# Designing a minibinder against an ASCH domain-containing protein

The target is an ASCH domain-containing protein, and the sequence used here may be just one domain of it. Its binding site consists largely of strands, with neighbouring loops and helices.

Target sequence: MADKKEERRLVEGKYLMYKNRPLVREGNTICYGDMSEKCILVLEIISYKKVDGHEVPDTILIQIIDSKDPTRIIKQGTKEGLYDAFSMGVVWLDVALRQAD

Starting design, an 81-residue helical minibinder: QPSPLESLSDLADDVFGGKPSPDWKKNIENIKQAIKNGEITEEYVEDAFSMLEDFIDSMPNKKEAAKKKAILKAYLKEILQ

In silico complex, binder last:
């Protein structure tokens, strides 16, 4: 019972395969990466701004984290806007994945 | 033949790049066939494109955002027709 609910929560958000990696959004958290690789990209929306009466993401925390230990942050920083944060995060991810263990 | 998820990935890359690739019609057709076969749903495709739109709407360069959004909207229209 708990396992079924937990599995459903893992896929309840929006998701897309992008360049052979899952891109998944749940609320303020966006994850990009294959869990079988050593690290993944996590974007956290930490603030919103109003544009024409609507809330849009503003400050984004960018993290490259160990896929087996999510408390281990390999690299982090901030950027304004999801698109620019994602673009920067993908570069960091690719660099981190090329480094030897 | 690419999977429908691979075809969606290629279309997302077109949207982010701001121009259709030469294969865009094949990718659209593949996704439409997958919907007809019950492999994926229209709702899933709409949700995936909505996520892409959220990324585009966050872009500071409104001119570039408009180009990418026009491609996204055109692709979604083609898939749902």
């Amino acid at each position: 019972m708990a396992d079924k609910k937990e599995e459903r929560r893992l896929v309840e958000g929006k998701y897309l395969m992008y360049k052979n990696r899952p891109l998944v959004r749940e609320g303020n958290t966006i994850c990009y990466g294959d869990m079988s690789e050593k690290c993944i990209l996590v974007l956290e929306i930490i603030s919103y701004k109003k544009v024409d009466g609507h809330e849009v993401p503003d400050t984004i925390l960018i993290q490259i984290i160990d896929s087996k230990d999510p408390t281990r942050i390999i690299k982090q920083g901030t950027k304004e806007g999801l698109y620019d944060a994602f673009s920067m995060g993908v570069v960091w991810l690719d660099v981190a994945l090329r480094q030897a263990d | 033949q690419p999977s429908p998820l691979e075809s969606l990935s290629d279309l997302a890359d077109d949207v982010f790049g701001g121009k259709p690739s030469p294969d865009w019609k094949k990718n659209i057709e593949n996704i439409k066939q997958a919907i007809k076969n019950g492999e994926i749903t229209e709702e899933y495709v709409e949700d995936a494109f909505s996520m892409l739109e959220d990324f585009i709407d966050s872009m500071p360069n409104k001119k570039e955002a408009a180009k990418k959004k026009a491609i996204l909207k055109a692709y979604l229209k083609e898939i749902l027709q």

The binder's first and third helices face the target's stretch from Lys14 to Lys19, the strand residues Leu23 and Arg25, and a helix carrying Leu82, Tyr83 and Phe86. All structures and outcomes here are computed rather than measured, so real binding may differ. Each variant is compared with the parent sequence, meaning the best design up to that point.

## M51F

Problem: What happens when the binder's Met51, in helix 3, becomes phenylalanine?

Solution: The variant ranks far worse and is discarded. Met51 nestles among the target's Lys14, Tyr15, Leu16, Leu23 and Arg25, whereas with phenylalanine the binder cannot be placed reliably. A flexible side chain probably fits this crowded spot in a way that a rigid ring cannot.

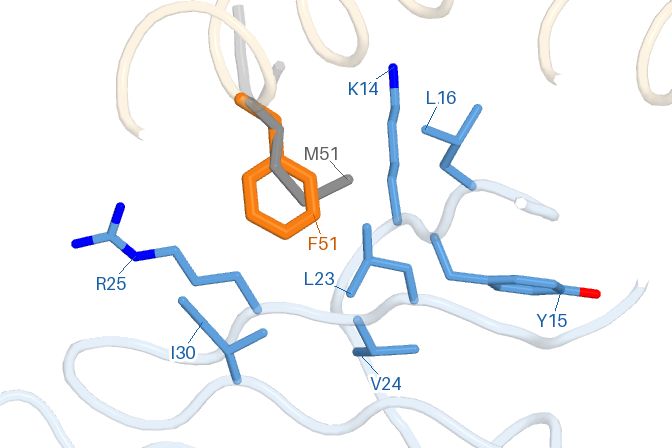
M51F, with the old side chain in gray, the new one in orange, and target residues including Lys14, Leu16, Leu23 and Arg25 in blue. Each close-up shows one of several predicted models, with close polar atoms joined by dashes; some don't hold up in repeat predictions, and the text doesn't count them.

## L52A

Problem: How does the binder fare with Leu52, in helix 3, shortened to alanine?

Solution: Predicted binding is reduced, so leucine stays. Leu52 rests against the target's Leu16, which alanine hardly reaches, and the binder's Met51 loses Leu16 too. Despite new contacts from helix 1, the thinner hydrophobic cover over Leu16 is the likely cost.

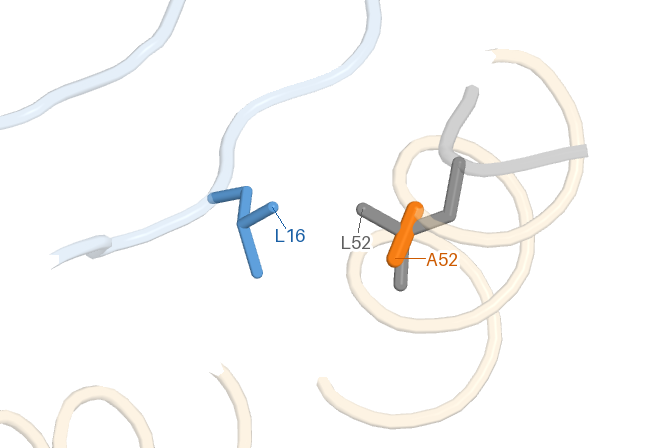
L52A beside the target's Leu16.

## S9L

Problem: Ser9 lies in the binder's first helix. What does leucine do there?

Solution: It ranks far worse, and the change is dropped. Ser9 touches the target's Met17 and hydrogen-bonds to the backbone of Lys19. Leucine yields no dependable model of the complex, plausibly because it cannot form that bond and is too bulky to sit so near the target's backbone.

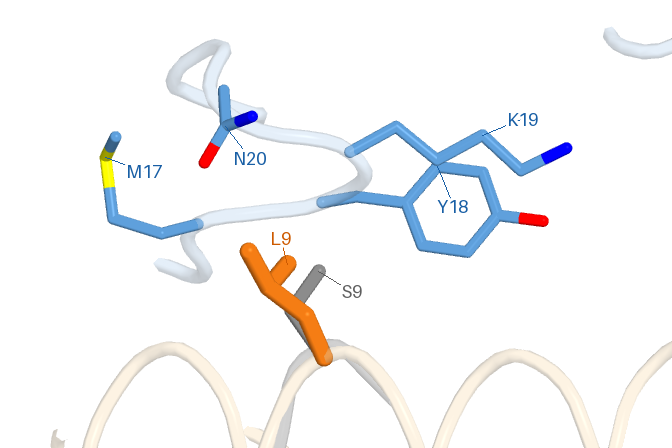
S9L with the target's Met17, Tyr18, Lys19 and Asn20.

## L8Y

Problem: What follows from replacing the binder's Leu8, also in helix 1, with tyrosine?

Solution: Predicted binding is sharply reduced, and the parent sequence stands. Leu8 only grazes the target's Leu16, yet the variant has no trustworthy bound arrangement. So slight a contact does not explain the loss, though the larger ring may crowd the interface or the binder's own helices.

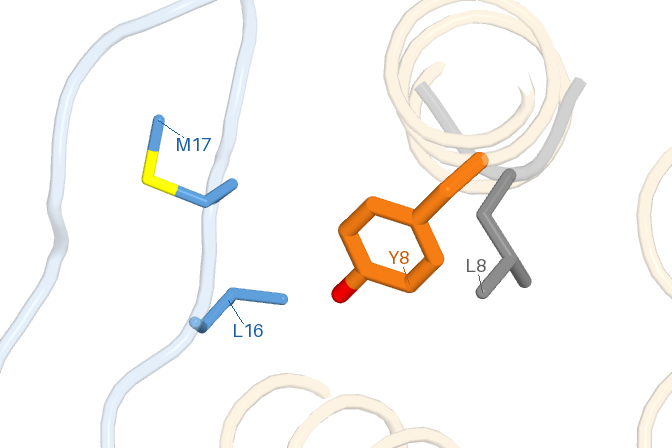
L8Y near the target's Leu16 and Met17.

## A12L

Problem: How does enlarging the binder's Ala12, in helix 1, to leucine affect the ranking?

Solution: The variant ranks worse and is set aside. Alanine touches the target's Tyr18, and leucine reaches Leu16 as well. Other contacts appear, but the binder's Leu52 loses the target's Leu16, Phe55 loses Leu23, and Tyr44 loses Tyr15. The added bulk seems to displace packing that helix 3 already supplies.

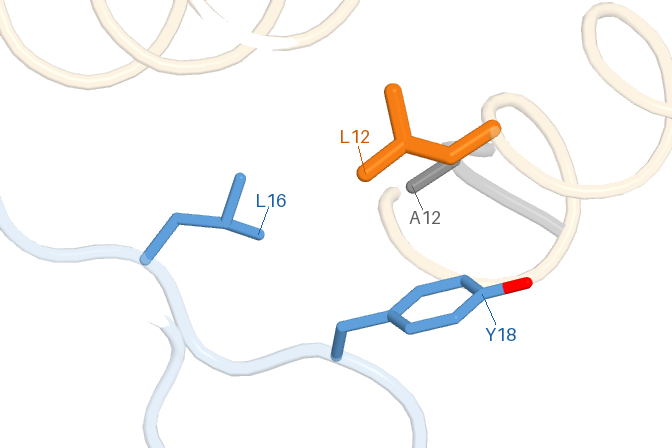
A12L with the target's Leu16 and Tyr18.

## D13L

Problem: What is the effect of exchanging the binder's charged Asp13, in helix 1, for leucine?

Solution: Predicted binding is reduced, so aspartate remains. Asp13 lies against the target's Tyr18, hydrogen-bonds to it and forms a salt bridge with Lys19. Leucine still touches both residues but makes neither polar interaction, which suggests that contact alone is not enough here.

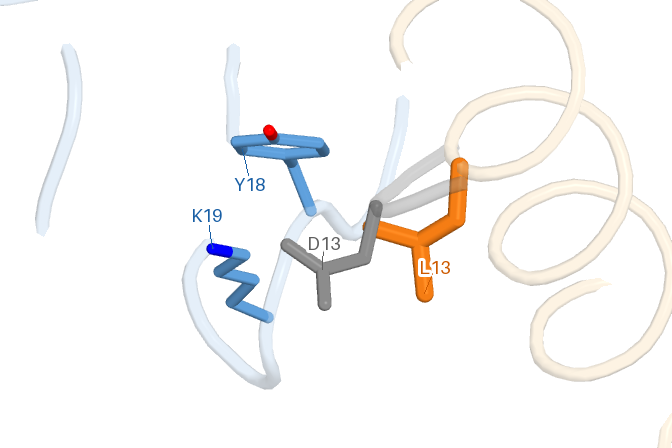
D13L facing the target's Tyr18 and Lys19.

## Y44A

Problem: Where does a variant rank with alanine in place of Tyr44, in the binder's third helix?

Solution: It ranks worse, and tyrosine is retained. The ring leans on the target's Tyr15, while alanine makes no lasting contact with the target. The binder's Met51 also loses the target's Leu16, so the aromatic contact may help seat the helix.

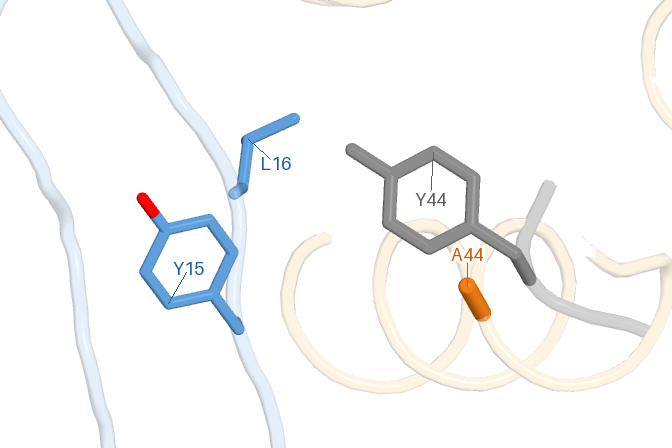
Y44A with the target's Tyr15 and Leu16.

## A48W

Problem: A turn further along helix 3, the binder's Ala48 becomes tryptophan. What results?

Solution: The change reduces predicted binding and is not kept. Ala48 just brushes the target's Tyr15 and Leu16, whereas tryptophan presses on Leu16 and hydrogen-bonds to the backbone of Met17. As with A12L, the binder's Tyr44 shifts from the target's Tyr15 to Leu16 and Met17, and the binder's Leu52 loses Leu16. The new contacts apparently do not repay that rearrangement.

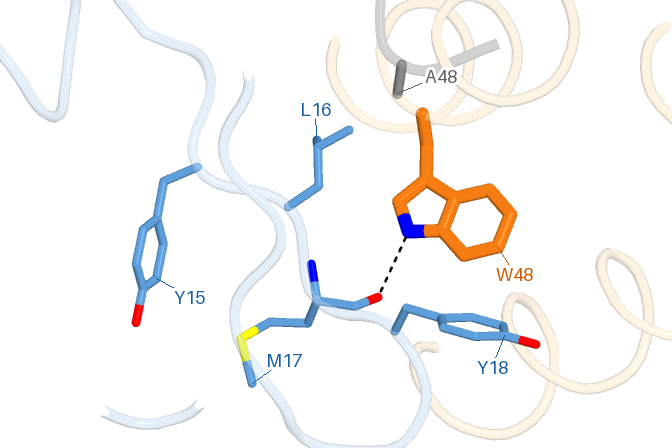
A48W alongside the target's Tyr15, Leu16, Met17 and Tyr18.

## T41S

Problem: Thr41 sits in a binder loop just before helix 3. How does serine compare?

Solution: The variant ranks better, so T41S enters the parent sequence. Neither residue makes a persistent target contact, and elsewhere the binder's Phe55 loses the target's Ile30. The contacts do not explain the gain.

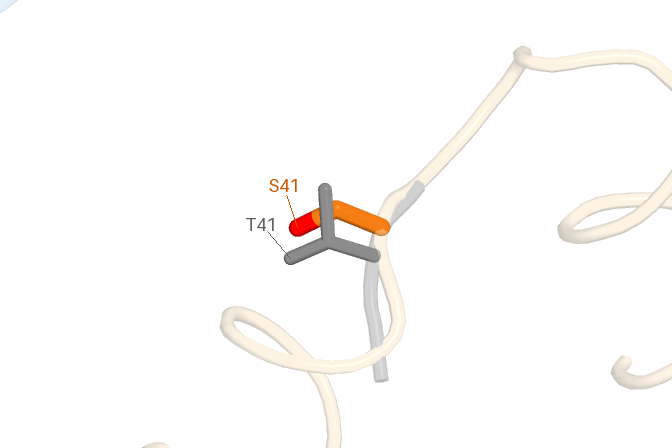
T41S, with no target residue close enough to be drawn.

## P60K

Problem: What happens when Pro60, in the binder loop after helix 3, becomes lysine?

Solution: Predicted binding is improved, and the parent sequence now carries T41S+P60K. Proline only skims the target's Asp84, while lysine forms a salt bridge with it and hydrogen-bonds to the backbone of Glu80. A long, positive side chain plausibly suits this acidic edge. Helix 1 also adjusts, with the binder's Ser9 moving its hydrogen bond from the target's backbone at Lys19 to Met17, so the benefit may not be purely local.

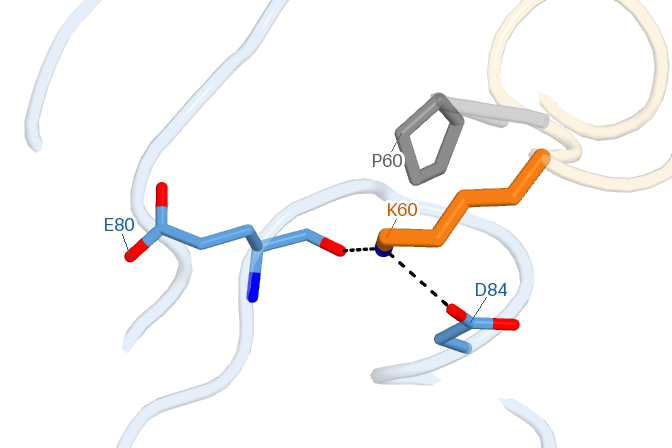
P60K with the target's Glu80 and Asp84.

## S58L

Problem: How does leucine fare in place of the binder's Ser58, at the end of helix 3?

Solution: This variant ranks far worse and goes no further. Ser58 sits against the target's Gly81 and Leu82 and hydrogen-bonds to the backbone of Leu82 and Tyr83. Leucine gives up those bonds and touches the target's Arg25, Pro57 and Leu82, while contacts shift as far away as helix 1. Its bulk probably forces the binder to sit differently.

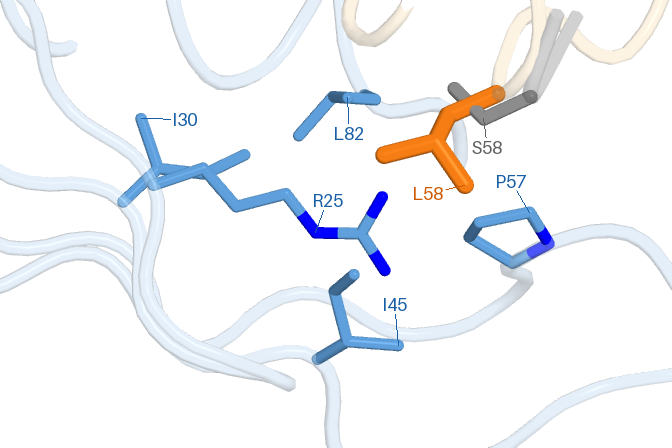
S58L, with the old binder laid onto the new pose, among target residues including Arg25, Pro57 and Leu82.

## L5Q

Problem: What does polar glutamine do in place of Leu5, early in the binder's first helix?

Solution: It improves predicted binding, making T41S+P60K+L5Q the parent sequence. By this stage Leu5 makes only glancing contact with the target's Tyr15, whereas glutamine lies against Met17. The binder's Ser9 regains its bond to the target's Lys19 backbone, and the target's Tyr18 again touches Ala12 and hydrogen-bonds with Asp13 of the binder. Glutamine may suit the rim of the interface, offering contact along its length while its amide tolerates water.

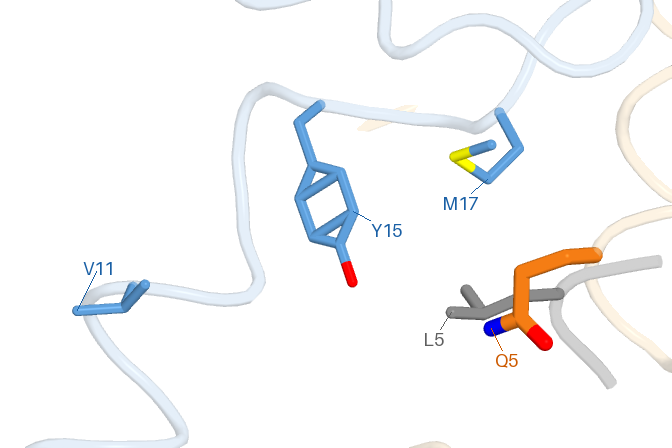
L5Q near the target's Val11, Tyr15 and Met17.

## S58G

Problem: What if the binder's Ser58 becomes glycine, leaving no side chain at the end of helix 3?

Solution: Predicted binding is essentially unchanged, and the parent sequence keeps serine. Glycine lacks serine's bonds to the target's Leu82 and Tyr83 and only faintly contacts its Lys49 and Val56. However, the binder's Phe55 gains a backbone-to-backbone hydrogen bond with the target's Tyr83, which may compensate. Taken with S58L, this suggests that small size matters more than the hydroxyl.

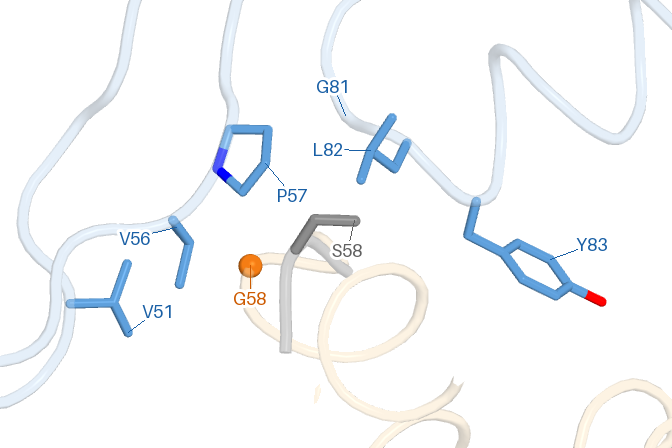
S58G with target residues including Val56, Gly81, Leu82 and Tyr83.

## S9L revisited

Problem: How does leucine at the binder's position 9, in helix 1, perform in the current parent sequence?

Solution: Once more it ranks far worse and is rejected. Ser9 now touches the target's Tyr18 while bonding to the Lys19 backbone, and leucine again leaves the binder's placement uncertain. The same result in both backgrounds points to a local need for a small or hydrogen-bonding residue.

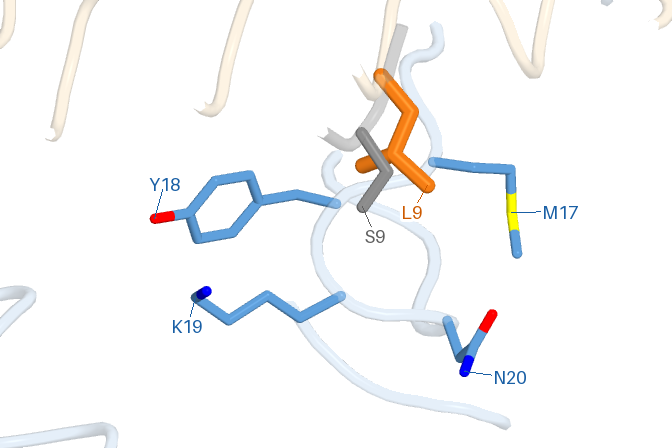
S9L in the later background, beside the target's Met17, Tyr18, Lys19 and Asn20.

## M59W

Problem: Met59 lies in the binder loop following helix 3. What is the effect of tryptophan there?

Solution: Predicted binding is greatly reduced, so methionine stays. Both side chains touch the target's Tyr83, but with tryptophan the binder's Phe16 loses its packing and its backbone hydrogen bond with Tyr83, and gains contact with the target's Leu23. The large indole seems to disrupt the way neighbouring binder residues share that tyrosine.

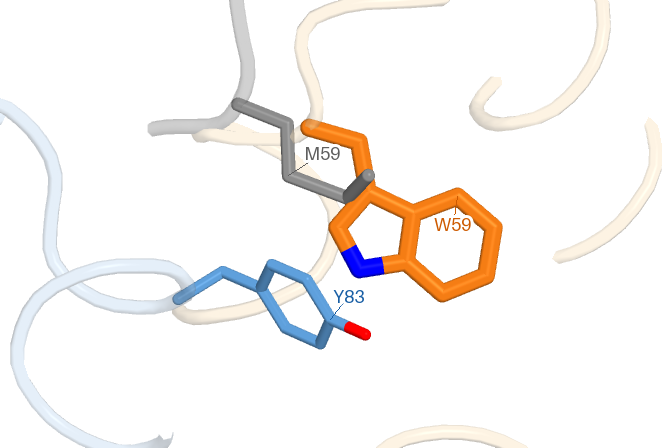
M59W next to the target's Tyr83.

## M59R

Problem: How does arginine compare with the binder's Met59 at the same loop position?

Solution: The variant ranks worse and is not adopted. Arginine keeps contact with the target's Tyr83, but the binder's Phe16 and Lys68 no longer lie against that residue. Phe16 does retain its backbone hydrogen bond, which may be why the loss is milder than with tryptophan. Slender, uncharged methionine appears to accommodate its neighbours best.

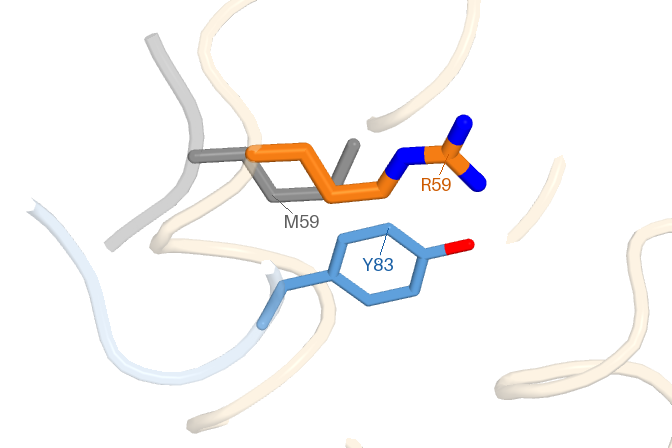
M59R next to the target's Tyr83.

## The resulting design

The best design is L5Q+T41S+P60K. It ranks far better than the starting design, and its interface is predicted with confidence.

Final sequence: QPSPQESLSDLADDVFGGKPSPDWKKNIENIKQAIKNGEISEEYVEDAFSMLEDFIDSMKNKKEAAKKKAILKAYLKEILQ

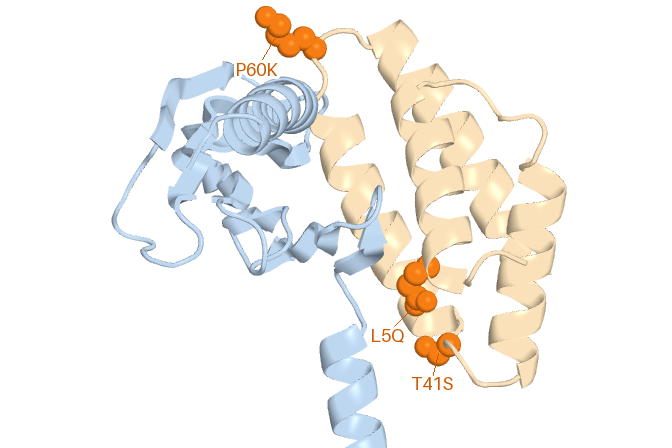
The whole final complex, with the target in pale blue, the binder in pale orange and the side chains changed by L5Q+T41S+P60K as orange spheres.

## What this target wants from a binder

The predictions favor a closely fitted hydrophobic centre on helix 3: flexible Met51 among the target's strands, Leu52 against its Leu16, and aromatic Tyr44 against its Tyr15. The binder's Phe16 and Phe55 cover the target's helix from Leu82 to Phe86, and the binder's Asp54 pairs with the target's Arg25, though no variant tests these positions. Beside the target's Tyr83, methionine is preferred at binder position 59.

Around that centre, they favor polar binder residues: Gln5 at the target's Met17, Ser9 at its Lys19 backbone, and Asp13 at its Tyr18 and Lys19. Binder position 58 should stay small, as serine or glycine. Ser41 and Lys60 are also favored, although the first has no evident interface role and the second's contacts do not persist in the final model.

The changes to avoid are added bulk at binder positions 8, 9, 12, 48, 51, 58 and 59, trimming Tyr44 or Leu52 to alanine, and making Asp13 hydrophobic. In these models, a larger side chain often gains contacts of its own while costing its neighbours theirs.